User: Which surface of this SH3 domain-containing protein from Streptomyces does the nanobody cover?

Target: MQLTGENTMAYYPIAPGYQVNVRRGPSSDSELVKVLPQGSSVSIRCQTRGETVSGPCGTTDVWDCIAPGQYVSDAYVKTGSSGYVAVACSG

Starting nanobody: QVQLVESGGGLVQAGDSLRLSCAASGRTFSSYDVGWFRQAPGKERERVASITASRGRIDYADSVKGRFTISRDNAKRTLYLQMNTLKPEDTAVYYCAASKGAAFNYWGQGTQVTVSS

Computed backbone of the complex, before any changes:
Amino acid sequence: MQLTGENTMAYYPIAPGYQVNVRRGPSSDSELVKVLPQGSSVSIRCQTRGETVSGPCGTTDVWDCIAPGQYVSDAYVKTGSSGYVAVACSG
Amino acid sequence: QVQLVESGGGLVQAGDSLRLSCAASGRTFSSYDVGWFRQAPGKERERVASITASRGRIDYADSVKGRFTISRDNAKRTLYLQMNTLKPEDTAVYYCAASKGAAFNYWGQGTQVTVSS
Repeated sequence: MQLTGENTMAYYPIAPGYQVNVRRGPSSDSELVKVLPQGSSVSIRCQTRGETVSGPCGTTDVWDCIAPGQYVSDAYVKTGSSGYVAVACSG
Repeated sequence: QVQLVESGGGLVQAGDSLRLSCAASGRTFSSYDVGWFRQAPGKERERVASITASRGRIDYADSVKGRFTISRDNAKRTLYLQMNTLKPEDTAVYYCAASKGAAFNYWGQGTQVTVSS
């Protein structure tokens, strides 16, 4: 765990009980890159808007970029917030 | 909606092969990402293999690469898992699953595979 303010990384758990898809872009039409293991947590690099998804954490058009070319729907990520918790992705 | 039914599980010896089948019904099978998952006693369900709808990309868990082969026949609405060189650690309930979105949300009932040493 990094405690410095400059490079603080927060990890957010994936909603328990789900096999969550990582997509190449912020939509379900994008290529499936991988499926996160149950019990996973992710670091959110940036957030962007895309396809609206309904999931256990709500209905949202927000997608979380967790690595270059890797997006998960925020509807499956327990951020504790209905808004952005990271910077908007530069586009 | 898609409904999924697995078959082909059973008790076999280490080194044996099994072929699992998954029959899909309801909506068009070809529009779904599909996969096989397994759950061993006391463990979390894990992906074994998957095929994407859009480009047919196939991915395997490292533990089964070179031994298992996933395939799909969209005309027959069937997903297959050929399991060769089975090991006791492959013992699990195997689930067929499908996804149209952000997660795999459609699941079969599971079929038991038991590999004895």

Expert: It covers the target's strand from Gln19 to Arg23, the stretch from Glu31 to Val35, and nearby Val53 and Tyr76. The binder's CDR3 runs along that strand, while CDR1, CDR2 and the framework meet the surroundings. Numbering is sequential along each chain, without an antibody scheme. All structures and changes in binding here are predictions, not measurements.

User: The first step is D33Y. Binder Asp33, in CDR1, forms a salt bridge with target Arg23. What happens?

Expert: Predicted affinity falls, and the starting design remains the incumbent, the best so far. The variant cannot be placed reliably on the target. Trading a small acid for a bulky neutral ring may fit poorly beside Arg23.

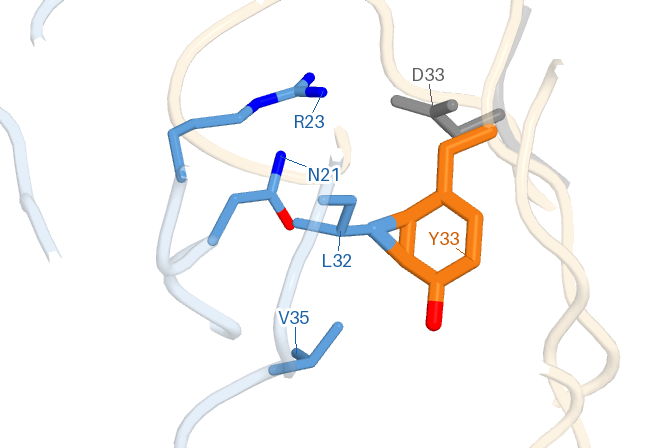
D33Y near target Asn21, Arg23, Leu32 and Val35, with the old side chain gray, the new one orange and target residues blue. In every panel, a dashed line is a polar contact in that particular model; the text counts only contacts that most of the models share.

User: What about F104W+N105L in CDR3? Phe104 pairs its backbone with target Gln19 and rests against Asn21 and Val35, while Asn105 grazes Tyr18 and Tyr76.

Expert: Predicted affinity rises, and both substitutions enter the incumbent. Trp104 keeps the backbone pairing, lies against target Gln19 and Val35, and hydrogen-bonds to Asn21, which a phenylalanine ring cannot do. Leu105 settles against both tyrosines. Either substitution could account for the gain.

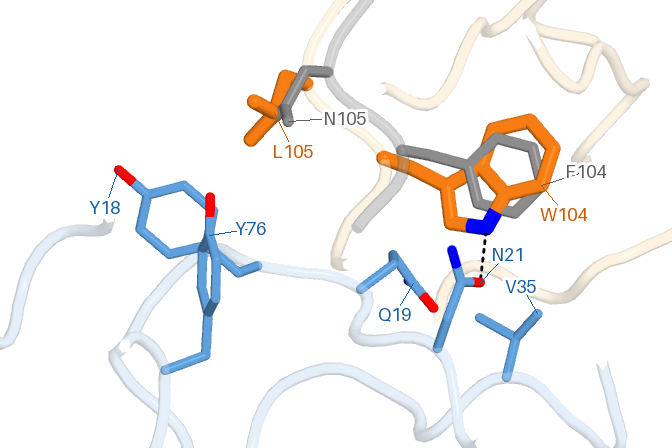
F104W+N105L beside target Tyr18, Gln19, Asn21, Val35 and Tyr76.

User: And D33K+W104Y? That replaces the acid facing target Arg23 and the tryptophan on Gln19, Asn21 and Val35.

Expert: Predicted affinity falls sharply, with no dependable binding arrangement. Lysine could be repelled by Arg23, and tyrosine may fill the tryptophan's place poorly, but their effects cannot be separated.

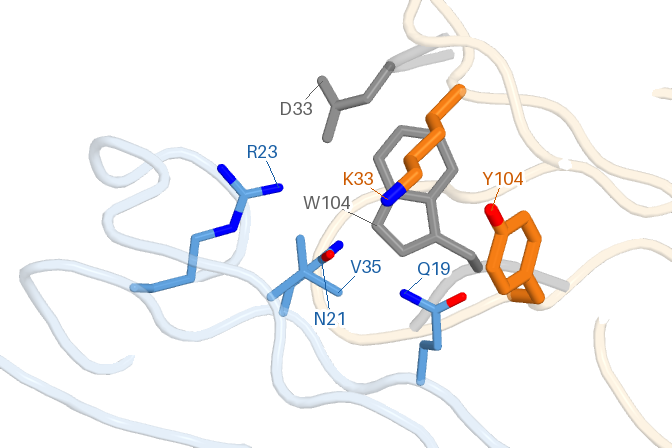
D33K+W104Y with target Gln19, Asn21, Arg23 and Val35.

User: How does L105Y fare, given that binder Leu105 sits against target Tyr18 and Tyr76?

Expert: It makes predicted affinity fall, so leucine stays. Tyr105 reaches only Tyr18, and binder Ser99 loses its hydrogen bond to target Asn21. Despite some new contacts elsewhere, the larger ring seems to shift CDR3 unfavorably.

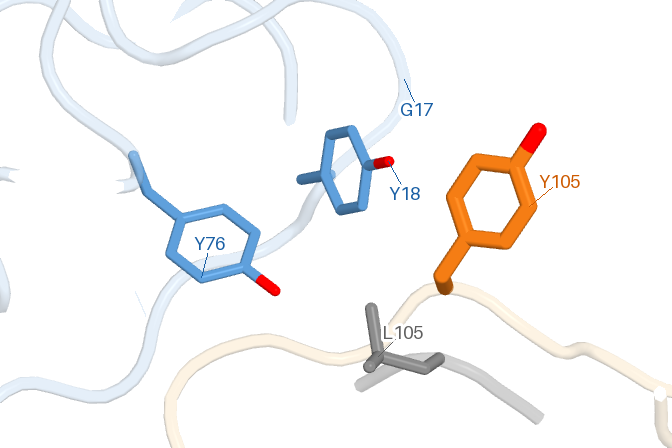
L105Y next to target Gly17, Tyr18 and Tyr76.

User: Next is A102Q in CDR3. Ala102 pairs its backbone with target Asn21 and touches Val53 and Tyr76.

Expert: Predicted affinity rises substantially, giving a new incumbent. Gln102 keeps the pairing, adds hydrogen bonds to target Asn21, Arg23 and Tyr76, and extends its contacts to Trp63 and Ser73. Glutamine probably fills space that alanine leaves empty, with an amide suited to the polar groups there.

Binder Ser99 and Gly101 give up hydrogen bonds, but Arg55 gains a salt bridge to target Asp29, and Arg47 and Asp59 bond to the target's backbone.

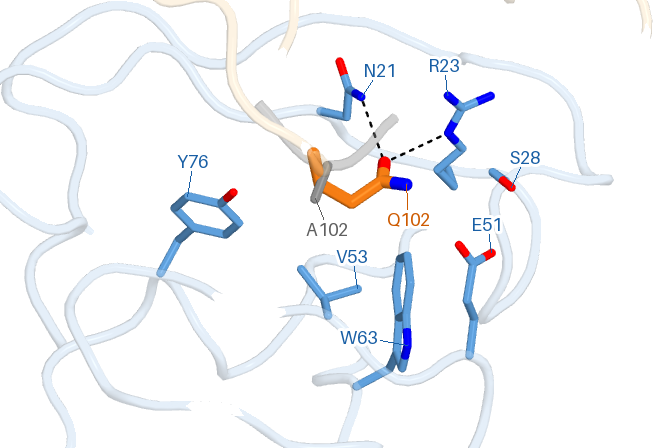
A102Q among target Asn21, Arg23, Val53, Trp63 and Tyr76.

User: What does R57T+Q102H do? Arg57, in CDR2, lies against target Ser30 and Glu31, close to the like charge of Arg23. Gln102 holds the contacts just described.

Expert: There is a steep fall in predicted affinity, and the complex is too uncertain to read. Threonine lacks arginine's reach and histidine lacks glutamine's flexibility, so either could be responsible.

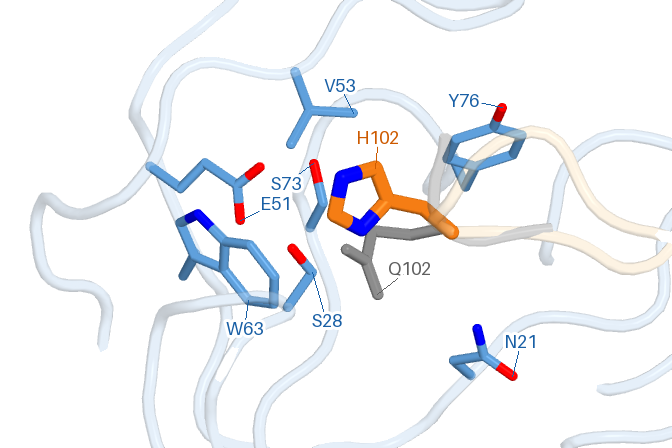
Q102H, one of the two substitutions, with target Asn21, Val53, Trp63, Ser73 and Tyr76.

User: And A103G, where the CDR3 alanine leans on target Tyr18 and Tyr76?

Expert: Predicted affinity rises, and the glycine is carried forward. It only brushes the target, so its own contacts do not explain the gain. Its flexibility may let the binder settle differently: binder Asp59 takes over from Asp33 in the salt bridge to target Arg23, and Arg57 bonds to the backbone of target Asp29.

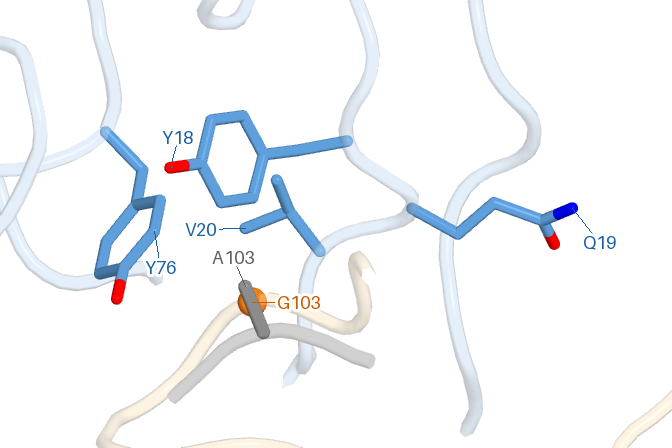
A103G alongside target Tyr18, Gln19, Val20 and Tyr76.

User: S50G changes a CDR2 serine that makes only glancing contact with target Leu32. What follows?

Expert: Predicted affinity falls a long way. Gly50 has no lasting contact, and binder Arg57 loses its hold on target Ser30 and Glu31. The serine may support the shape of CDR2, an indirect role that its own contacts would not reveal.

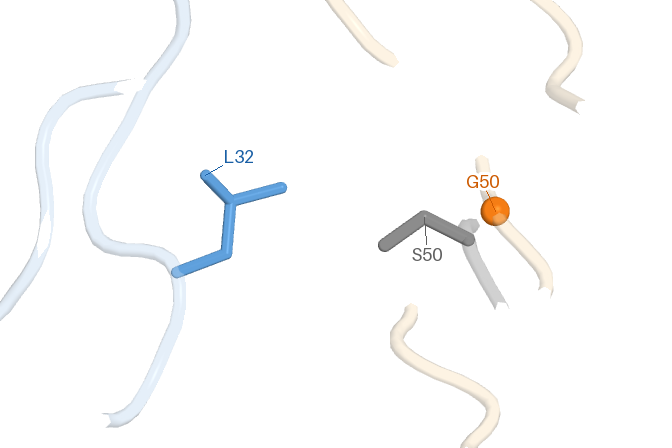
S50G near target Leu32.

User: Then D59G? In CDR2, Asp59 bridges to target Arg23, touches Glu31 and Leu32, and hydrogen-bonds to the Leu32 backbone.

Expert: Predicted affinity falls heavily. Glycine maintains none of those contacts. Binder Arg57 replaces Arg55 in the salt bridge with target Asp29, but this rearrangement apparently cannot make up for the missing acid.

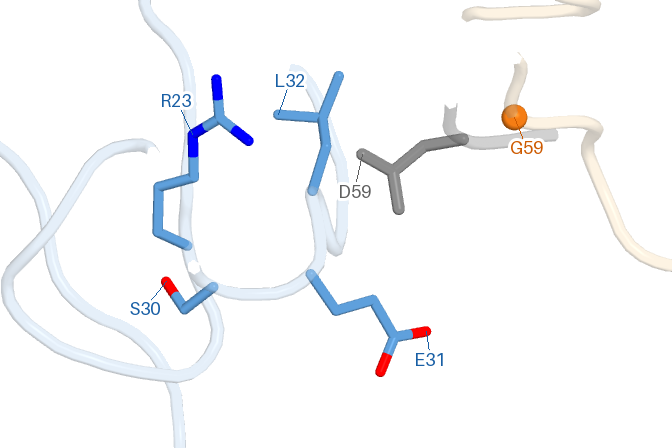
D59G with target Arg23, Ser30, Glu31 and Leu32.

User: What about D33P+T52S? Binder Asp33 now just skims target Arg23, and Thr52, in CDR2, skims Arg23 and Ser28.

Expert: The pair brings a large fall in predicted affinity. Neither new residue stays in touch with the target, and the salt bridges from binder Arg55 and Asp59 disappear. Proline's rigidity or the loss of threonine's methyl group may disturb the loops.

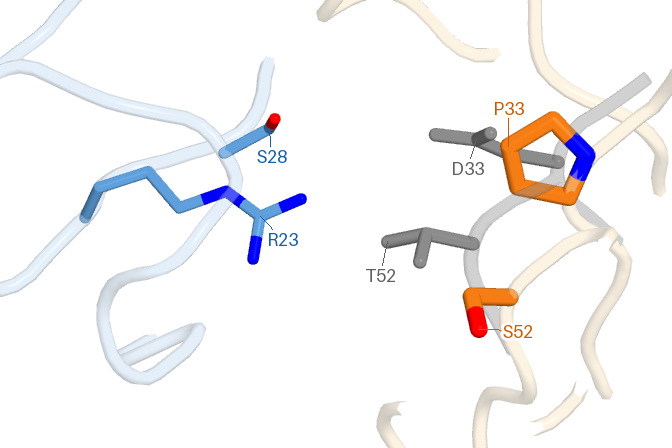
D33P+T52S near target Arg23 and Ser28.

User: How does S50G+L105M compare? Ser50 is at the edge of target Leu32, and Leu105 now rests on Tyr18 alone.

Expert: Predicted affinity falls far below the incumbent's. Met105 still meets Tyr18, but Gly50 loses contact, and binder Arg47 and Arg57 lose bonds to the backbone of target Leu32 and Ser30. S50G causes a large fall by itself, so methionine need not be to blame.

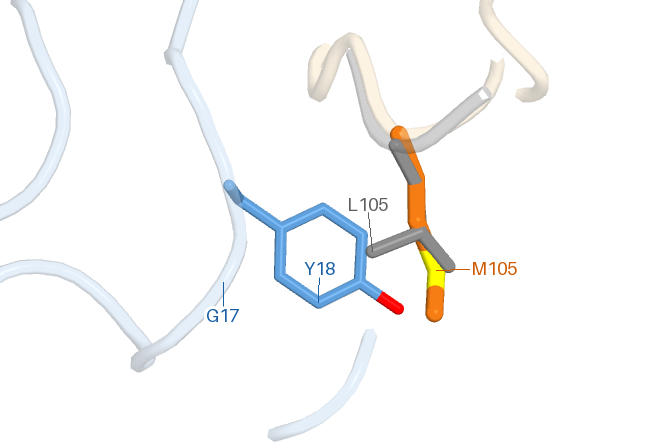
L105M, one of the two substitutions, beside target Gly17 and Tyr18.

User: Q102M replaces the glutamine that bonds to target Asn21, Arg23 and Tyr76 and touches Val53, Trp63 and Ser73. What is the result?

Expert: Predicted affinity falls markedly. Met102 retains the backbone pairing with Asn21 and much of the close contact, but the bonds to Arg23 and Tyr76 go, as does the side-chain bond to Asn21. Methionine is similar in size, which suggests that filling this space is not enough without the amide.

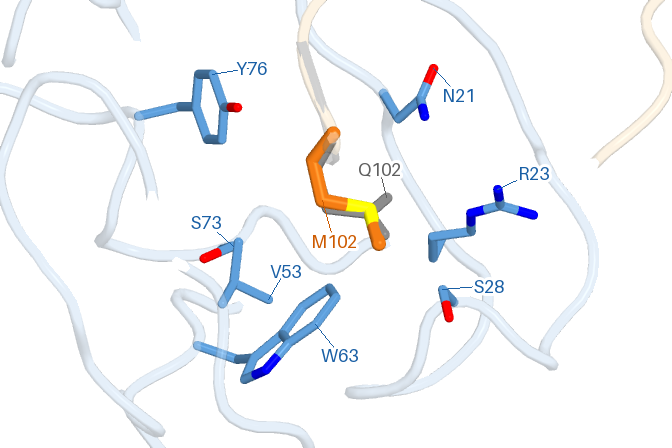
Q102M among target Asn21, Arg23, Ser28, Val53, Trp63 and Tyr76.

User: And Q102A+L105A, shortening both that glutamine and the leucine on target Tyr18?

Expert: Again the fall in predicted affinity is large. Ala105 still touches Tyr18, whereas Ala102 keeps only the Asn21 backbone pairing and a contact with Tyr76. That points toward position 102, although this step alone cannot divide the effect.

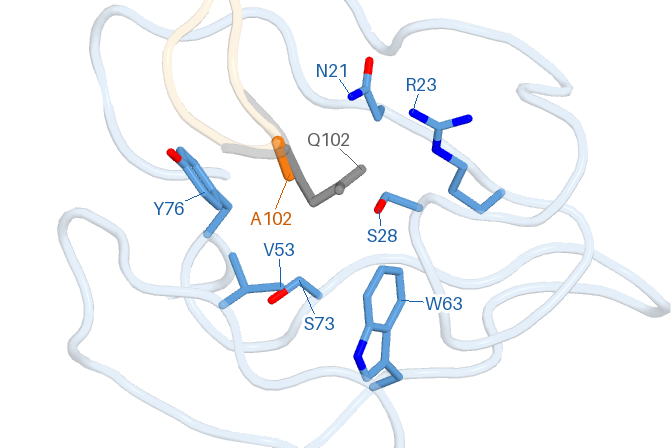
Q102A, one of the two substitutions, with target Asn21, Arg23, Val53, Trp63 and Tyr76.

User: What does D59S do to the acid that engages target Arg23, Glu31 and Leu32?

Expert: Predicted affinity falls steeply. Ser59 merely grazes Leu32, and binder Arg57 comes away from target Ser30. Like glycine, serine is neutral and shorter than aspartate, so the position appears to need the carboxylate's charge and reach.

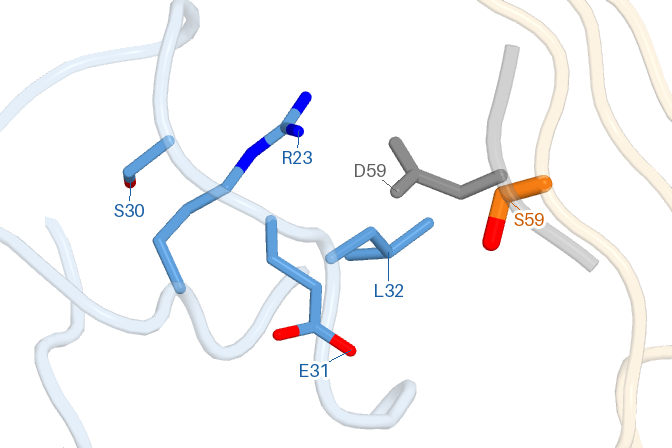
D59S facing target Arg23, Ser30, Glu31 and Leu32.

User: How about L105A alone, at the contact with target Tyr18?

Expert: Predicted affinity is about unchanged, and the incumbent keeps Leu105. Alanine still reaches Tyr18, so leucine's extra bulk seems to add little in this design. This also implicates Q102A as the main cause of the loss when the two are combined.

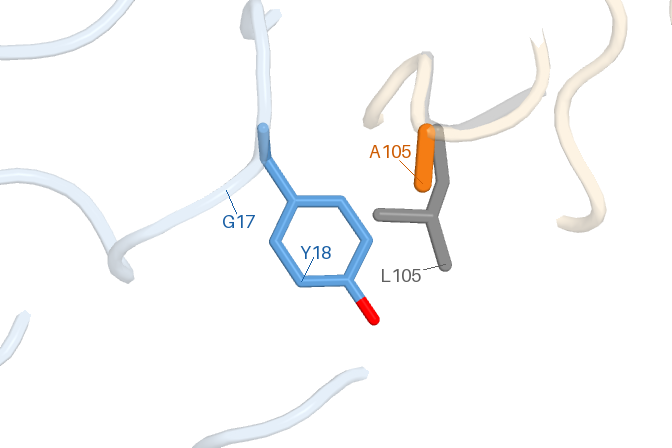
L105A beside target Gly17 and Tyr18.

User: Q102W puts tryptophan where glutamine sits among target Asn21, Arg23, Val53, Trp63, Ser73 and Tyr76. What happens?

Expert: Predicted affinity falls drastically, and no trustworthy placement emerges. The rigid double ring is probably too large for the space, and it cannot reproduce the amide's hydrogen bonds.

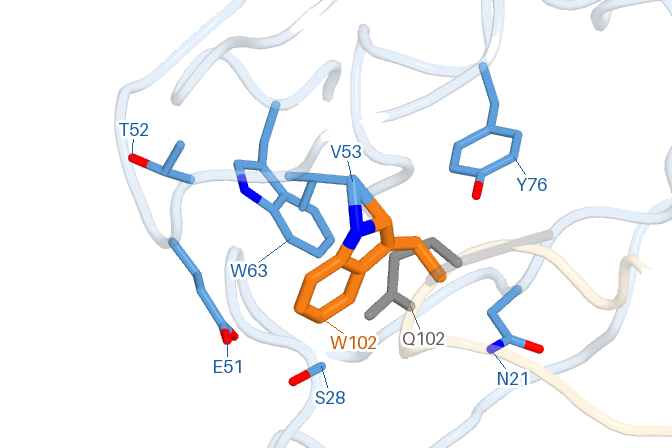
Q102W with target Asn21, Ser28, Val53, Trp63 and Tyr76.

User: And R57I+Q102T? Arg57 lies along target Asp29, Ser30 and Glu31, bonding to the backbone of the first two, while Gln102 has its network around Asn21 and Arg23.

Expert: A large fall in predicted affinity results, with the binder's position unresolved. Both replacements are shorter and branched, and may not reach the original partners. Threonine's own share is unknown.

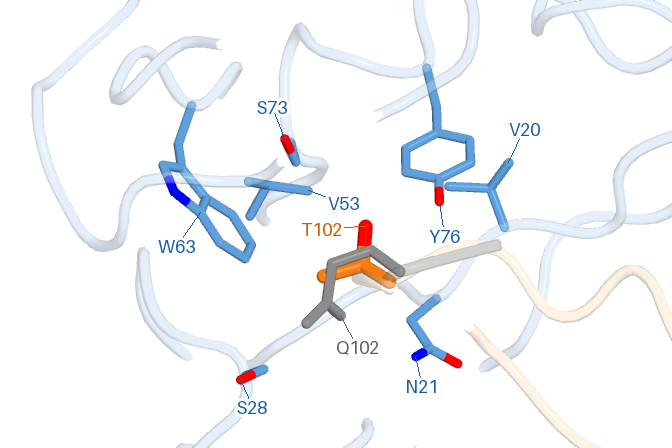
Q102T, one of the two substitutions, with target Asn21, Val53, Trp63, Ser73 and Tyr76.

User: What about R57I by itself, replacing that arginine on target Asp29 to Glu31, near Arg23?

Expert: Predicted affinity falls sharply here too. Ile57 makes only faint contact with Asp29, and binder Asp59 loses its contact with target Glu31 and its bond to Leu32. Arginine's long hydrogen-bonding side chain seems to suit this acidic loop well enough to outweigh any repulsion from Arg23.

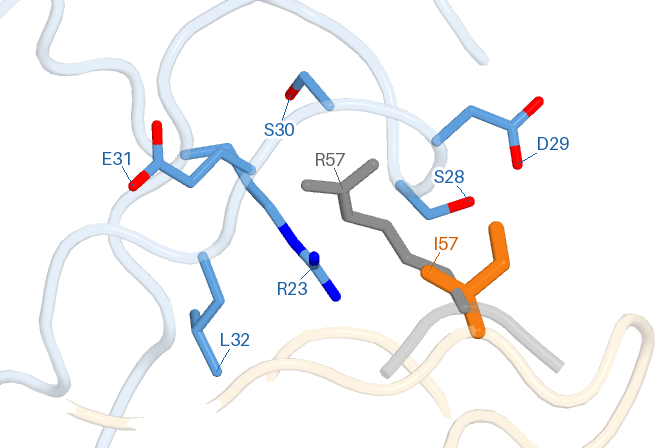
R57I along target Arg23, Ser28, Asp29, Ser30, Glu31 and Leu32.

User: Which design comes out best overall?

Expert: The incumbent carrying A102Q+A103G+F104W+N105L. Its predicted affinity is far above the starting design's, and its interface is modelled with confidence.

Final nanobody: QVQLVESGGGLVQAGDSLRLSCAASGRTFSSYDVGWFRQAPGKERERVASITASRGRIDYADSVKGRFTISRDNAKRTLYLQMNTLKPEDTAVYYCAASKGQGWLYWGQGTQVTVSS

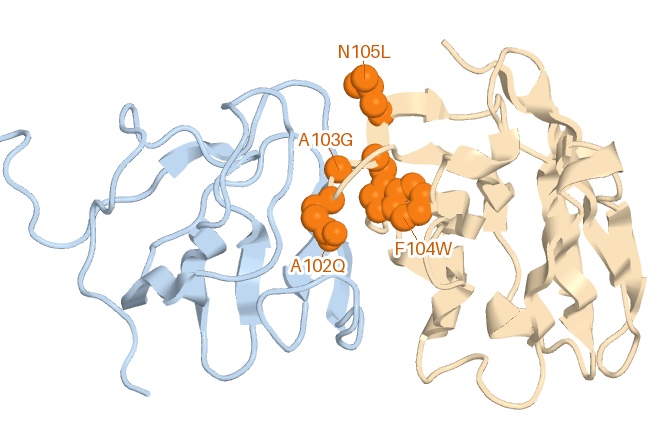
The whole final complex, with the target pale blue, the binder pale orange and the side chains that differ from the start as orange spheres.

User: So what does this target want from a binder?

Expert: The predictions favor a CDR3 that pairs its backbone with target Gln19 and Asn21. Binder position 102 does best with glutamine, whose amide bonds to Asn21 and Arg23, and position 103 with glycine. Tryptophan at 104 covers target Gln19 and Val35, though its benefit is never isolated. At 105, leucine or alanine suffices against target Tyr18.

In CDR2, they favor aspartate at 59 for target Arg23 and the Leu32 backbone, arginine at 57 for the loop from Asp29 to Glu31, and serine at 50, probably as support. Binder Arg55 adds a salt bridge to target Asp29, and framework residues Phe37, Arg47 and Trp107 complete the contact around target Gln19, Leu32 and Val35.

They disfavor a small, nonpolar or bulky residue at 102, tyrosine at 33 or 105, a small neutral residue at 59, isoleucine at 57 and glycine at 50. Even residues that hardly touch the target call for care, since they may position the ones that do.